The target is a Bacillus NTP pyrophosphohydrolase MazG-like domain-containing protein.

Target sequence: MKIQDMEQWVLDTCEREKWELNPATDMNKLIEELGEVSREIRRFHEGRQRPDEDDNLDKKEIIKEIGSEIGDVLFPLIKIANFYGLSLQDCFQIHKEKMEERYKVNPKNE

Starting antibody Fv, its residues labelled VH or VL and numbered sequentially along each chain: VH: QVQLVESGGGVVQPGRSLRLSCAASGFTYSNYSMHWVRQAPGKGLEWVAVITNYGTGISYIESVKGRFTISRDNSKNTLYLQMNSLRVEDTAVYYCALLRMGYIQPSFNWGQGTLVTVSS VL: DVVMTQSPLSLAVTLGQPASISCRSTQSVLNSEGNTYLNWFQQRPGQSPRRLIYKASNRDSGVPDRFSGSESGTDFTLKISRVEAEDVGLYYCMQDVKWPITFGQGTKVEIK

The predicted pose of the binder on its target:
């Protein structure tokens, strides 16, 4: 699945479900989901200490939860960007141009 | 300026088909769900169908299910309504419409309409 | 389906006098976030419909402030504080919280 496909699905889902684009509400949701990512990262590194548990199984499930929470971050982020008429590609292109100017990087591909 | 221009209406016999088109301009077409709304002569407004921004959500009024197909081509800024097995009660002016709620450019716009007459 | 019922279906008003149109839905028109998906449209003779009010009480761009909308549960009201000659036409309420989208029957406003 490409990033454009994710954005299309998010926007169609919002229209189908009548979920509005509201930057204040979407930002609150984004902050909540970032907190969830942080909690799962702590779980992965701090973990429960049980001598007889399968560490690979537990960490595999926590990695899945980290992935789920990162997905939950993307949803409100796409809504916020779209409210301002931006795609995620637009946002990253703006960032990339800023970084290239700051470091005066010239692309080698002519 | 938002513009919606319907075409493809005409006079047809019951059981025949028509394909309506709606050309859109003056806005970012993929930001809107698109709708068909019809109005029989001297009657009120009746919603017919919707297609979401990228086409994953589609719905029809019950009386046209299985006979009408809504579609869109975002690369051509065009909305379509394929109307098969037409009936006399499908006689109406057909409007294409955009709906936007809570978006950057909130508006609700209608085309001029195209007349479909189904008669023997 | 959400059934929308308007009252009255016809209204004759003296210029400069107020007008009021009621609309009732058979089901809630709130989305999961608590926003009301109720709209009011005006159709002048020979013209395409135009939105007046969205989310029950918000005037659309370019709509005169003599138009206002209000809500109480599933009951909705469009008011024209002082009717002008240009206000003649058909008025519809519409819900778009659920598919199928549904309109009221329409209210014809005339000048007497």
């Amino acid at each position: 699945m490409k990033i454009q496909d994710m954005e299309q699905w998010v926007l169609d889902t919002c229209e189908r479900e009548k979920w509005e684009l509201n930057p204040a509400t979407d930002m609150n949701k984004l902050i909540e989901e970032l907190g969830e990512v942080s909690r799962e990262i702590r779980r992965f590194h701090e973990g429960r200490q049980r001598p007889d548990e399968d560490d690979n199984l537990d960490k595999k499930e926590i990695i899945k939860e980290i992935g789920s929470e990162i997905g939950d971050v993307l949803f409100p982020l796409i809504k916020i960007a779209n409210f301002y008429g931006l795609s995620l590609q637009d946002c990253f292109q703006i960032h990339k141009e800023k970084m290239e100017e700051r470091y005066k990087v010239n692309p080698k591909n002519e | 300026q938002v513009q919606l221009v319907e075409s493809g209406g005409g006079v047809v016999q019951p059981g025949r088909s028509l394909r309506l088109s709606c050309a859109a301009s003056g806005f970012t077409y993929s930001n809107y769900s698109m709708h068909w709304v019809r109005q029989a002569p001297g009657k009120g407004l009746e919603w017919v169908a919707v297609i979401t921004n990228y086409g994953t959500g589609i719905s029809y009024i019950e009386s046209v299910k299985g006979r009408f197909t809504i579609s869109r081509d975002n690369s051509k800024n065009t909305l379509y309504l394929q109307m098969n097995s037409l009936r006399v009660e499908d006689t109406a002016v057909y409007y294409c419409a955009l709906l936007r709620m809570g978006y950057i450019q909130p508006s609700f716009n209608w085309g001029q309409g195209t007349l479909v007459t189904v008669s023997s | 389906d959400v059934v929308m019922t308007q009252s009255p279906l016809s209204l004759a008003v003296t210029l400069g006098q107020p007008a009021s149109i009621s609309c009732r839905s058979t089901q809630s028109v709130l989305n999961s976030e608590g926003n009301t998906y109720l709209n009011w449209f005006q159709q002048r003779p020979g013209q395409s419909p135009r939105r007046l009010i969205y989310k029950a009480s918000n005037r659309d761009s370019g709509v005169p402030d003599r138009f206002s909308g209000s809500e109480s549960g599933t009951d909705f009201t469009l008011k024209i504080s002082r009717v002008e000659a240009e206000d003649v036409g058909l008025y519809y309420c519409m819900q778009d919280v659920k598919w199928p989208i549904t309109f009221g029957q329409g209210t014809k406003v005339e000048i007497k």

All structures and outcomes here are computed predictions, and none comes from an assay.

The first variant has phenylalanine in place of VH Tyr54, serine in place of VH Gly55 and leucine in place of VL Asn35. The starting design has no reliable pose, so its contacts are unknown. Grafting on these substitutions leaves its predicted grip about the same. The pose remains uncertain, and they are not kept.

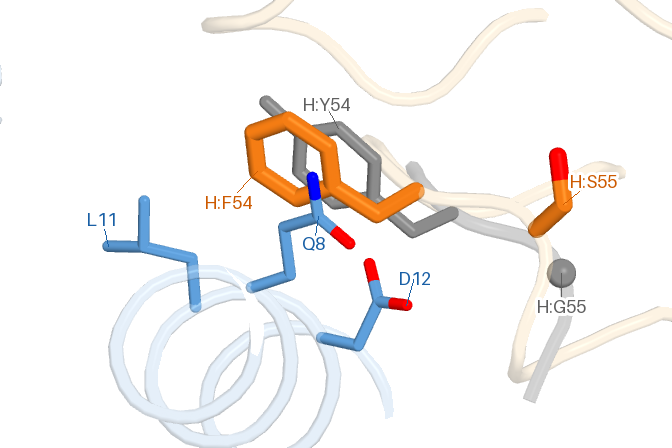
VH Tyr54 to phenylalanine and VH Gly55 to serine (old side chains gray, new orange), with target Gln8, Leu11 and Asp12 (blue). Each close-up shows one of several predicted models, with close polar atoms joined by dashes; some don't hold up in repeat predictions, and the text doesn't count them.

Next come arginine in place of VH Asn53, lysine in place of VL Asn35 and phenylalanine in place of VL Tyr37. This set is predicted to underperform the starting design. No dependable pose emerges to explain why.

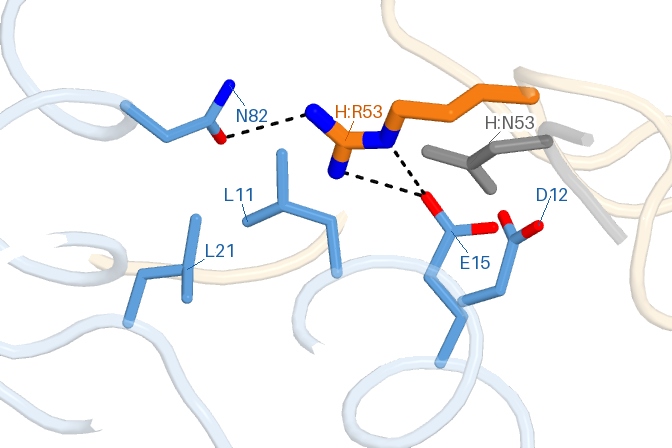
VH Asn53 to arginine, with target Leu11, Glu15 and Asn82.

Again on the starting design, a variant puts phenylalanine in place of both VH Gly57 and VH Met101, and glutamine in place of VH Gly102. Modelled recognition is better, making this the best design so far. A defined pose appears, with VH Phe57 against target Arg16. VH Gln102 hydrogen-bonds to target Glu15 and the backbone of Trp19 and Leu21, while VH Phe101 finds no consistent partner. Replacing the glycines probably adds contact surface and may also stiffen both loops.

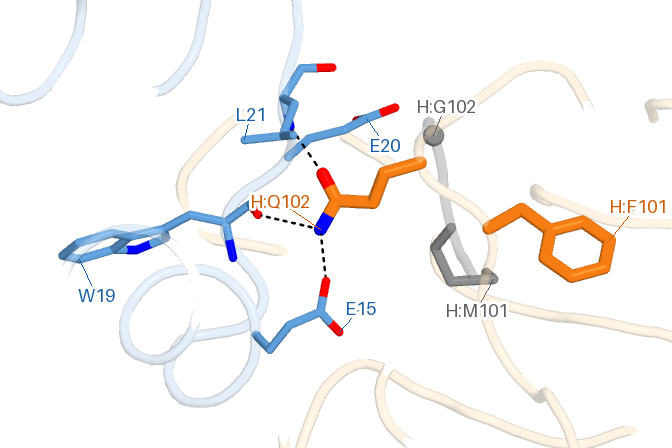
VH Gly102 to glutamine and VH Met101 to phenylalanine, with target Glu15, Trp19, Glu20 and Leu21.

The following variant has arginine in place of VH Asn53, phenylalanine in place of both VH Tyr54 and VL Tyr37, and alanine in place of VL Val97. Both old VH residues bond to target Asp12 through their backbones, and VH Tyr54 also meets Gln8. VL Tyr37 rests on target Lys18, which VL Val97 grazes. The predicted effect on binding is favorable, and all are kept. VH Arg53 lies along target Leu11 and Glu15 and hydrogen-bonds to Asn82, VH Phe54 adds Leu11, and VL Phe37 adds Glu20. VH Arg53 and VL Phe37 were in a losing set earlier, so their value may depend on the surrounding residues.

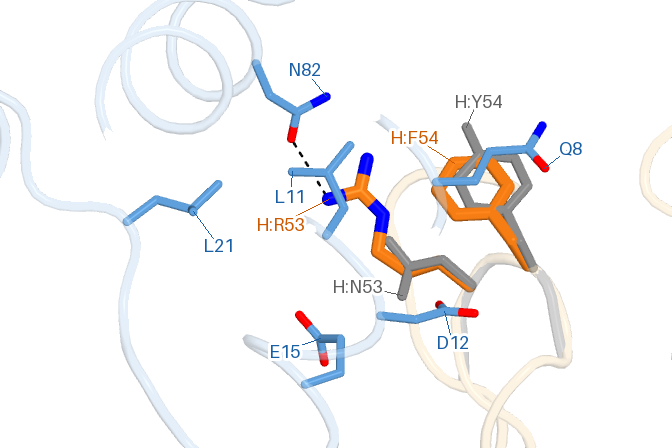
VH Tyr54 to phenylalanine and VH Asn53 to arginine, with target Gln8, Leu11, Glu15 and Asn82.

Arginine in place of VH Ser33, serine in place of VH Thr52 and aspartate in place of VH Gly55 alter hydrogen-bonding residues: the first bonds to target Glu15, the others to Asp12. In silico, affinity falls far below the best design so far. The pose becomes unreliable, perhaps because arginine crowds Glu15 and aspartate repels Asp12.

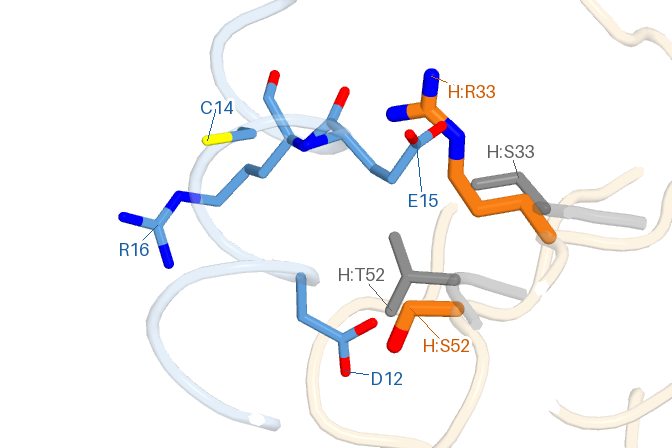
VH Ser33 to arginine and VH Thr52 to serine, overlaid on the earlier pose with target Asp12 and Glu15.

Another variant puts aspartate in place of VH Thr52, serine in place of VH Thr56, lysine in place of VH Phe57 and arginine in place of VL Ser32. The threonines hydrogen-bond to target Asp12, the phenylalanine contacts Arg16, and the old serine bonds to Trp19. After these substitutions, a large loss in affinity is expected. No trustworthy pose remains, plausibly because like charges now face Asp12 and Arg16.

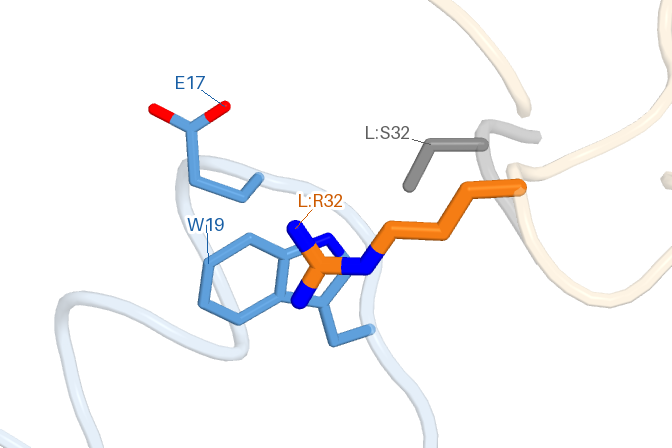
VL Ser32 to arginine, overlaid on the earlier pose with target Glu17 and Trp19.

Valine in place of VH Thr56 comes with asparagine in place of VH Leu99 and leucine in place of VL Ile101. The threonine bonds to target Asp12, while the other two make little or no contact. Grafting these on improves the predicted grip, and they carry forward. VH Val56 gives up the hydroxyl bond but keeps the backbone bond and reaches target Trp9, whose ring may favor a nonpolar neighbor. The other substitutions still contribute little contact, though they could act indirectly.

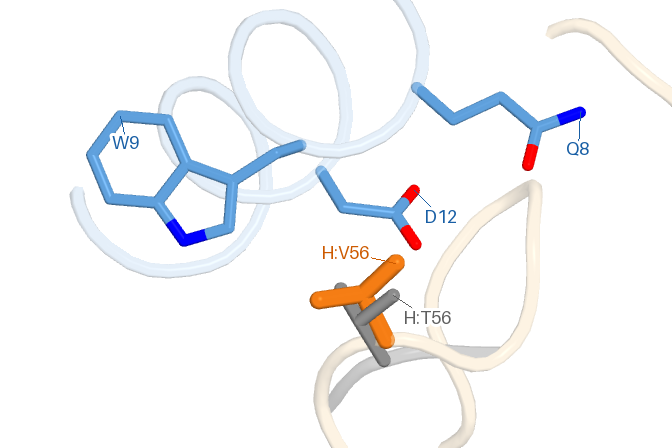
VH Thr56 to valine, with target Gln8, Trp9 and Asp12.

Next are valine in place of VH Thr52, histidine in place of VH Phe101 and phenylalanine in place of VH Tyr103. The threonine bonds to target Asp12, VH Phe101 by now contacts Glu15, Lys18 and Glu20, and the tyrosine meets Asn22. The set is predicted to fall far short of the best design so far. VH Val52 keeps its packing without the hydrogen bond, VH His101 trades its packing for a bond to Glu15, and VH Phe103 disengages. Since valine nearly matches threonine in shape, the missing hydroxyl is a likely contributor.

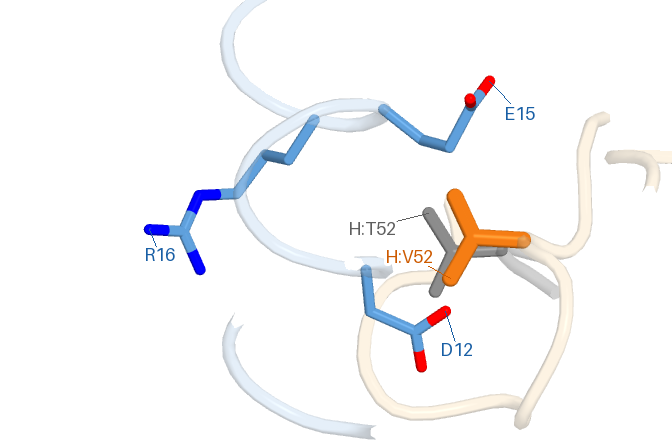
VH Thr52 to valine, with target Asp12, Glu15 and Arg16.

A further variant has threonine in place of VH Ser33, lysine in place of VL Asn35 and the original valine in place of VL Ala97. Of the old residues, only the serine has a steady partner, target Glu15. Modelled recognition is better, and all are retained. VH Thr33 keeps the side-chain bond to Glu15, VL Lys35 forms a salt bridge with target Glu20, and VH Val56 and VH Phe57 cover more of the target helix. The charge pair may help, though no variant isolates it.

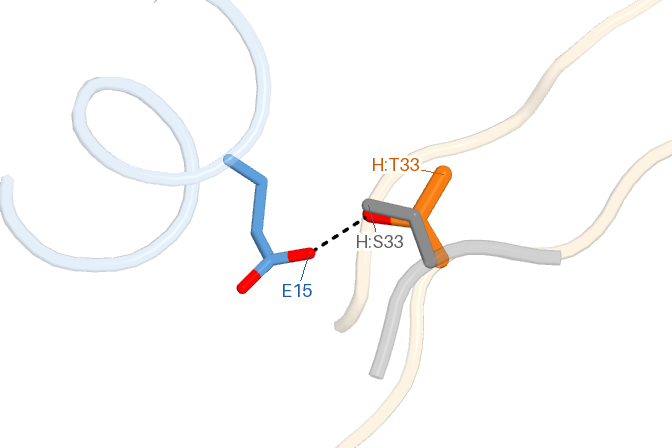
VH Ser33 to threonine, with target Glu15.

Tryptophan in place of VH Gly55 joins lysine in place of VH Val56 and leucine in place of VH Ile104. The glycine and valine backbones bond to target Asp12, the valine also touches Gln8 and Trp9, and the isoleucine meets Phe83. The computed effect on binding is detrimental. The backbone bonds survive, but these positions let go of Trp9 and Phe83, suggesting that nonpolar fit matters.

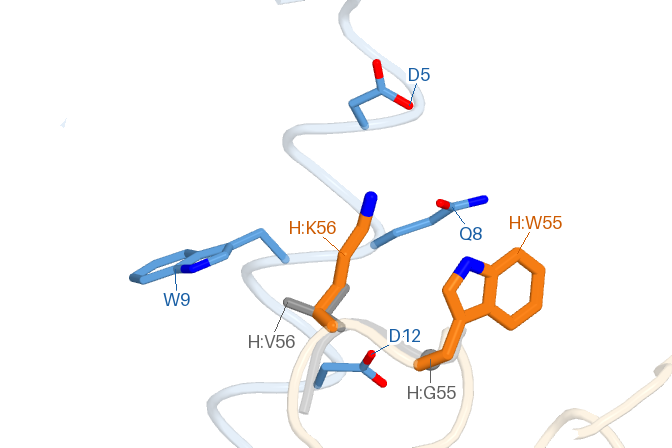
VH Val56 to lysine and VH Gly55 to tryptophan, with target Gln8, Trp9 and Asp12.

The next variant puts tyrosine in place of both VH Arg53 and VH Phe54, and lysine in place of VH Phe101. The first two lie against target Leu11, the arginine also bonding to Asn82, and the third contacts Glu15 and Lys18. In silico, affinity declines sharply. Neither tyrosine keeps Leu11, and the Asn82 bond disappears. VH Lys101 pairs with Glu15 but sits near target Lys18, where repulsion may offset the salt bridge.

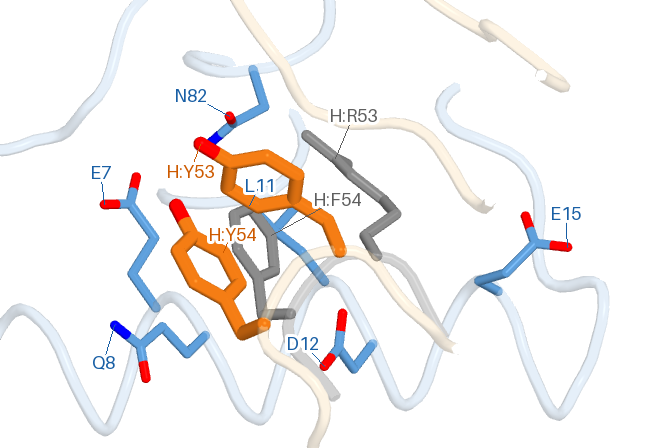
VH Phe54 and VH Arg53 to tyrosine, with target Leu11, Asp12 and Asn82.

Phenylalanine in place of VH Tyr103 is now combined with isoleucine in place of VL Asn31 and glutamine in place of VL Val97. The tyrosine touches target Asn22, the asparagine bonds to the Lys18 backbone, and the valine has no stable contact. After these substitutions, a loss in affinity is expected. VH Phe103 only brushes the target, VL Ile31 packs without bonding, and VL Ser32 and VL Glu33 lose target Trp19. A weakened polar network along this target loop is a plausible cause.

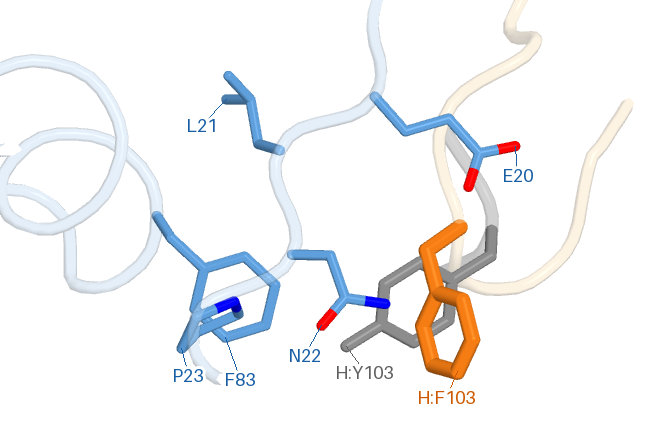
VH Tyr103 to phenylalanine, with target Glu20, Leu21 and Asn22.

Another set has isoleucine in place of VH Thr33, valine in place of VH Ile104, arginine in place of VL Lys35 and histidine in place of VL Phe37. The old residues engage target Glu15, Phe83, Glu20 and Lys18, respectively. Grafting it on greatly loosens the predicted grip. Both VL positions keep their partners, so suspicion falls on the lost Glu15 bond and Phe83 packing, and on VL Glu33 approaching the like-charged Glu20.

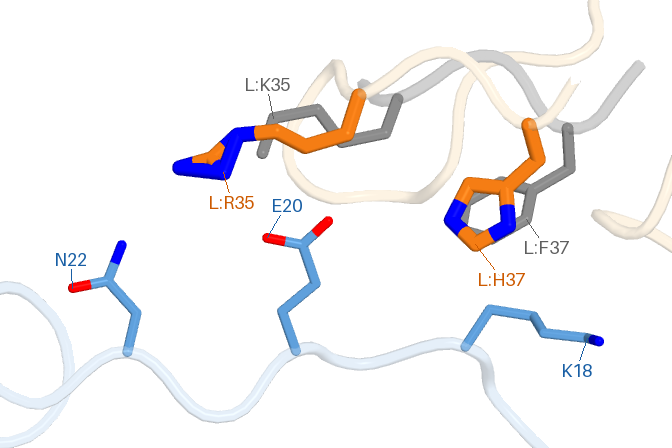
VL Lys35 to arginine and VL Phe37 to histidine, with target Lys18 and Glu20.

Threonine in place of VH Val56 accompanies glutamate in place of VH Phe57 and glycine in place of VH Gln102. The valine and phenylalanine cover the target helix around Trp9 and Asp12, and the glutamine holds Glu20 and Leu21. This set is predicted to underperform by a wide margin. The pose is no longer credible, possibly because an acid faces Asp12 and glycine has no side chain to reach the loop.

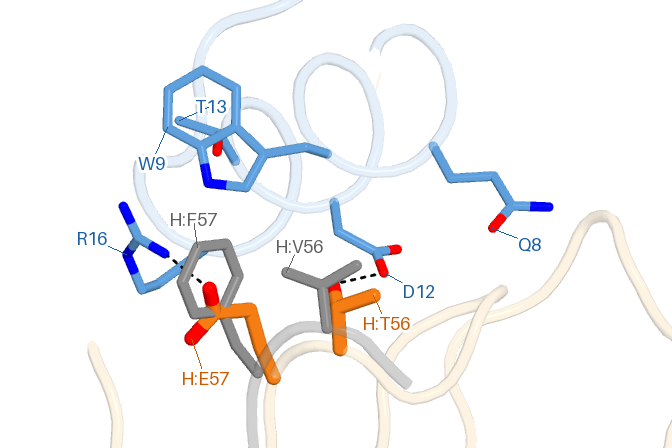
VH Phe57 to glutamate and VH Val56 to threonine, with target Trp9, Asp12 and Arg16.

Then come arginine in place of VH Gly55, proline in place of VL Asn31 and aspartate in place of VL Phe37. The glycine bonds to target Asp12, and both VL residues engage Lys18. Modelled recognition is far poorer. With no reliable pose the cause is uncertain, but proline cannot donate a hydrogen bond and aspartate lacks the aromatic packing surface.

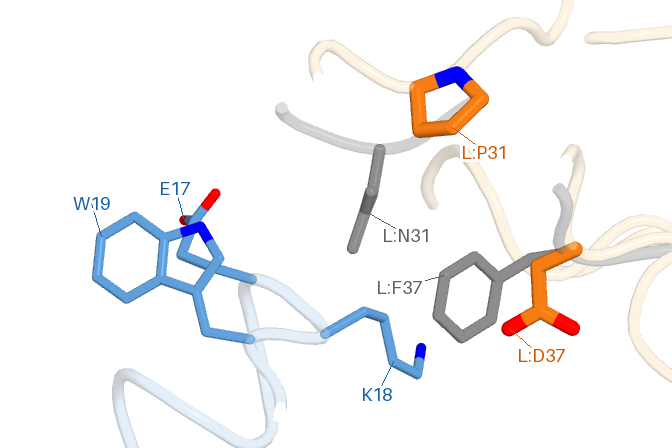
VL Asn31 to proline and VL Phe37 to aspartate, overlaid on the earlier pose with target Glu17, Lys18 and Trp19.

A variant confined to VH has threonine in place of Val56, leucine in place of Gln102, valine in place of Tyr103 and arginine in place of Ser107. The first three touch target Trp9, Leu21 and Asn22, respectively, and the serine has no steady partner. The predicted effect on binding is detrimental. VH Thr56 trades Trp9 for an Asp12 bond, VH Leu102 loses the Leu21 backbone bond while VH Val103 gains one, and VH Arg107 stays unengaged. Reduced helix packing, also seen at VH Phe57, may outweigh the new bonds.

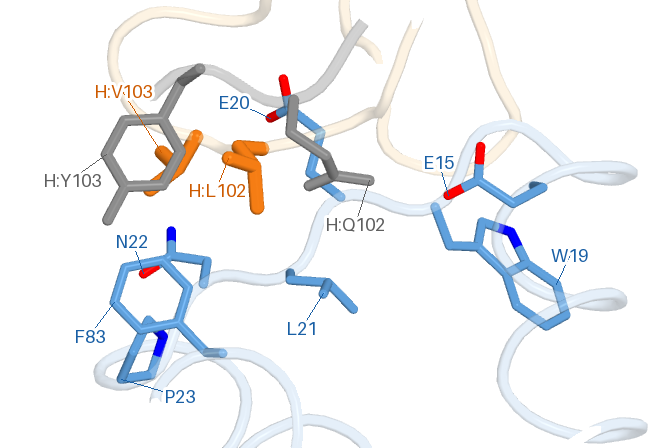
VH Gln102 to leucine and VH Tyr103 to valine, with target Glu20, Leu21 and Asn22.

The best design overall carries VH Thr33, Arg53, Phe54, Val56, Phe57, Asn99, Phe101 and Gln102, with VL Lys35, Phe37 and Leu101. It has a confidently modelled interface and is predicted to bind far better than the start.

Final sequence: VH: QVQLVESGGGVVQPGRSLRLSCAASGFTYSNYTMHWVRQAPGKGLEWVAVITRFGVFISYIESVKGRFTISRDNSKNTLYLQMNSLRVEDTAVYYCALNRFQYIQPSFNWGQGTLVTVSS VL: DVVMTQSPLSLAVTLGQPASISCRSTQSVLNSEGKTFLNWFQQRPGQSPRRLIYKASNRDSGVPDRFSGSESGTDFTLKISRVEAEDVGLYYCMQDVKWPLTFGQGTKVEIK

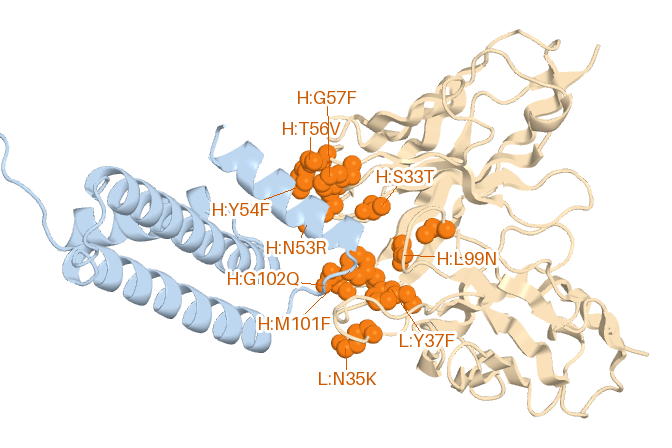
The final complex, with the target pale blue, the binder pale orange and side chains that differ from the start as orange spheres.

On the target helix, the predictions favor a VH 52–57 loop that surrounds Asp12 with backbone hydrogen bonds and the hydroxyl of VH Thr52. Around that polar center, they favor VH Arg53 reaching Asn82, and nonpolar VH Phe54, Val56 and Phe57 covering target Leu11, Trp9 and Arg16. Target Glu15 is suited by a small hydroxyl side chain at VH 33 and phenylalanine at VH 101, and target Phe83 by isoleucine at VH 104.

Along the adjoining target loop, they favor amides at VH 102 and VL 31 to bond to the backbone, tyrosine at VH 103 against Asn22, an aromatic ring at VL 37 against Lys18, and a positive charge at VL 35 joining VL Lys55 at Glu20. They disfavor acids near Asp12, positive charges near Arg16 or Lys18, bulky residues at VH 33 or 55, and nonpolar replacements for the hydrogen-bonding side chains at VH 33, 52 and 102 and VL 31. Every variant changes several residues, so each single-position preference remains an inference.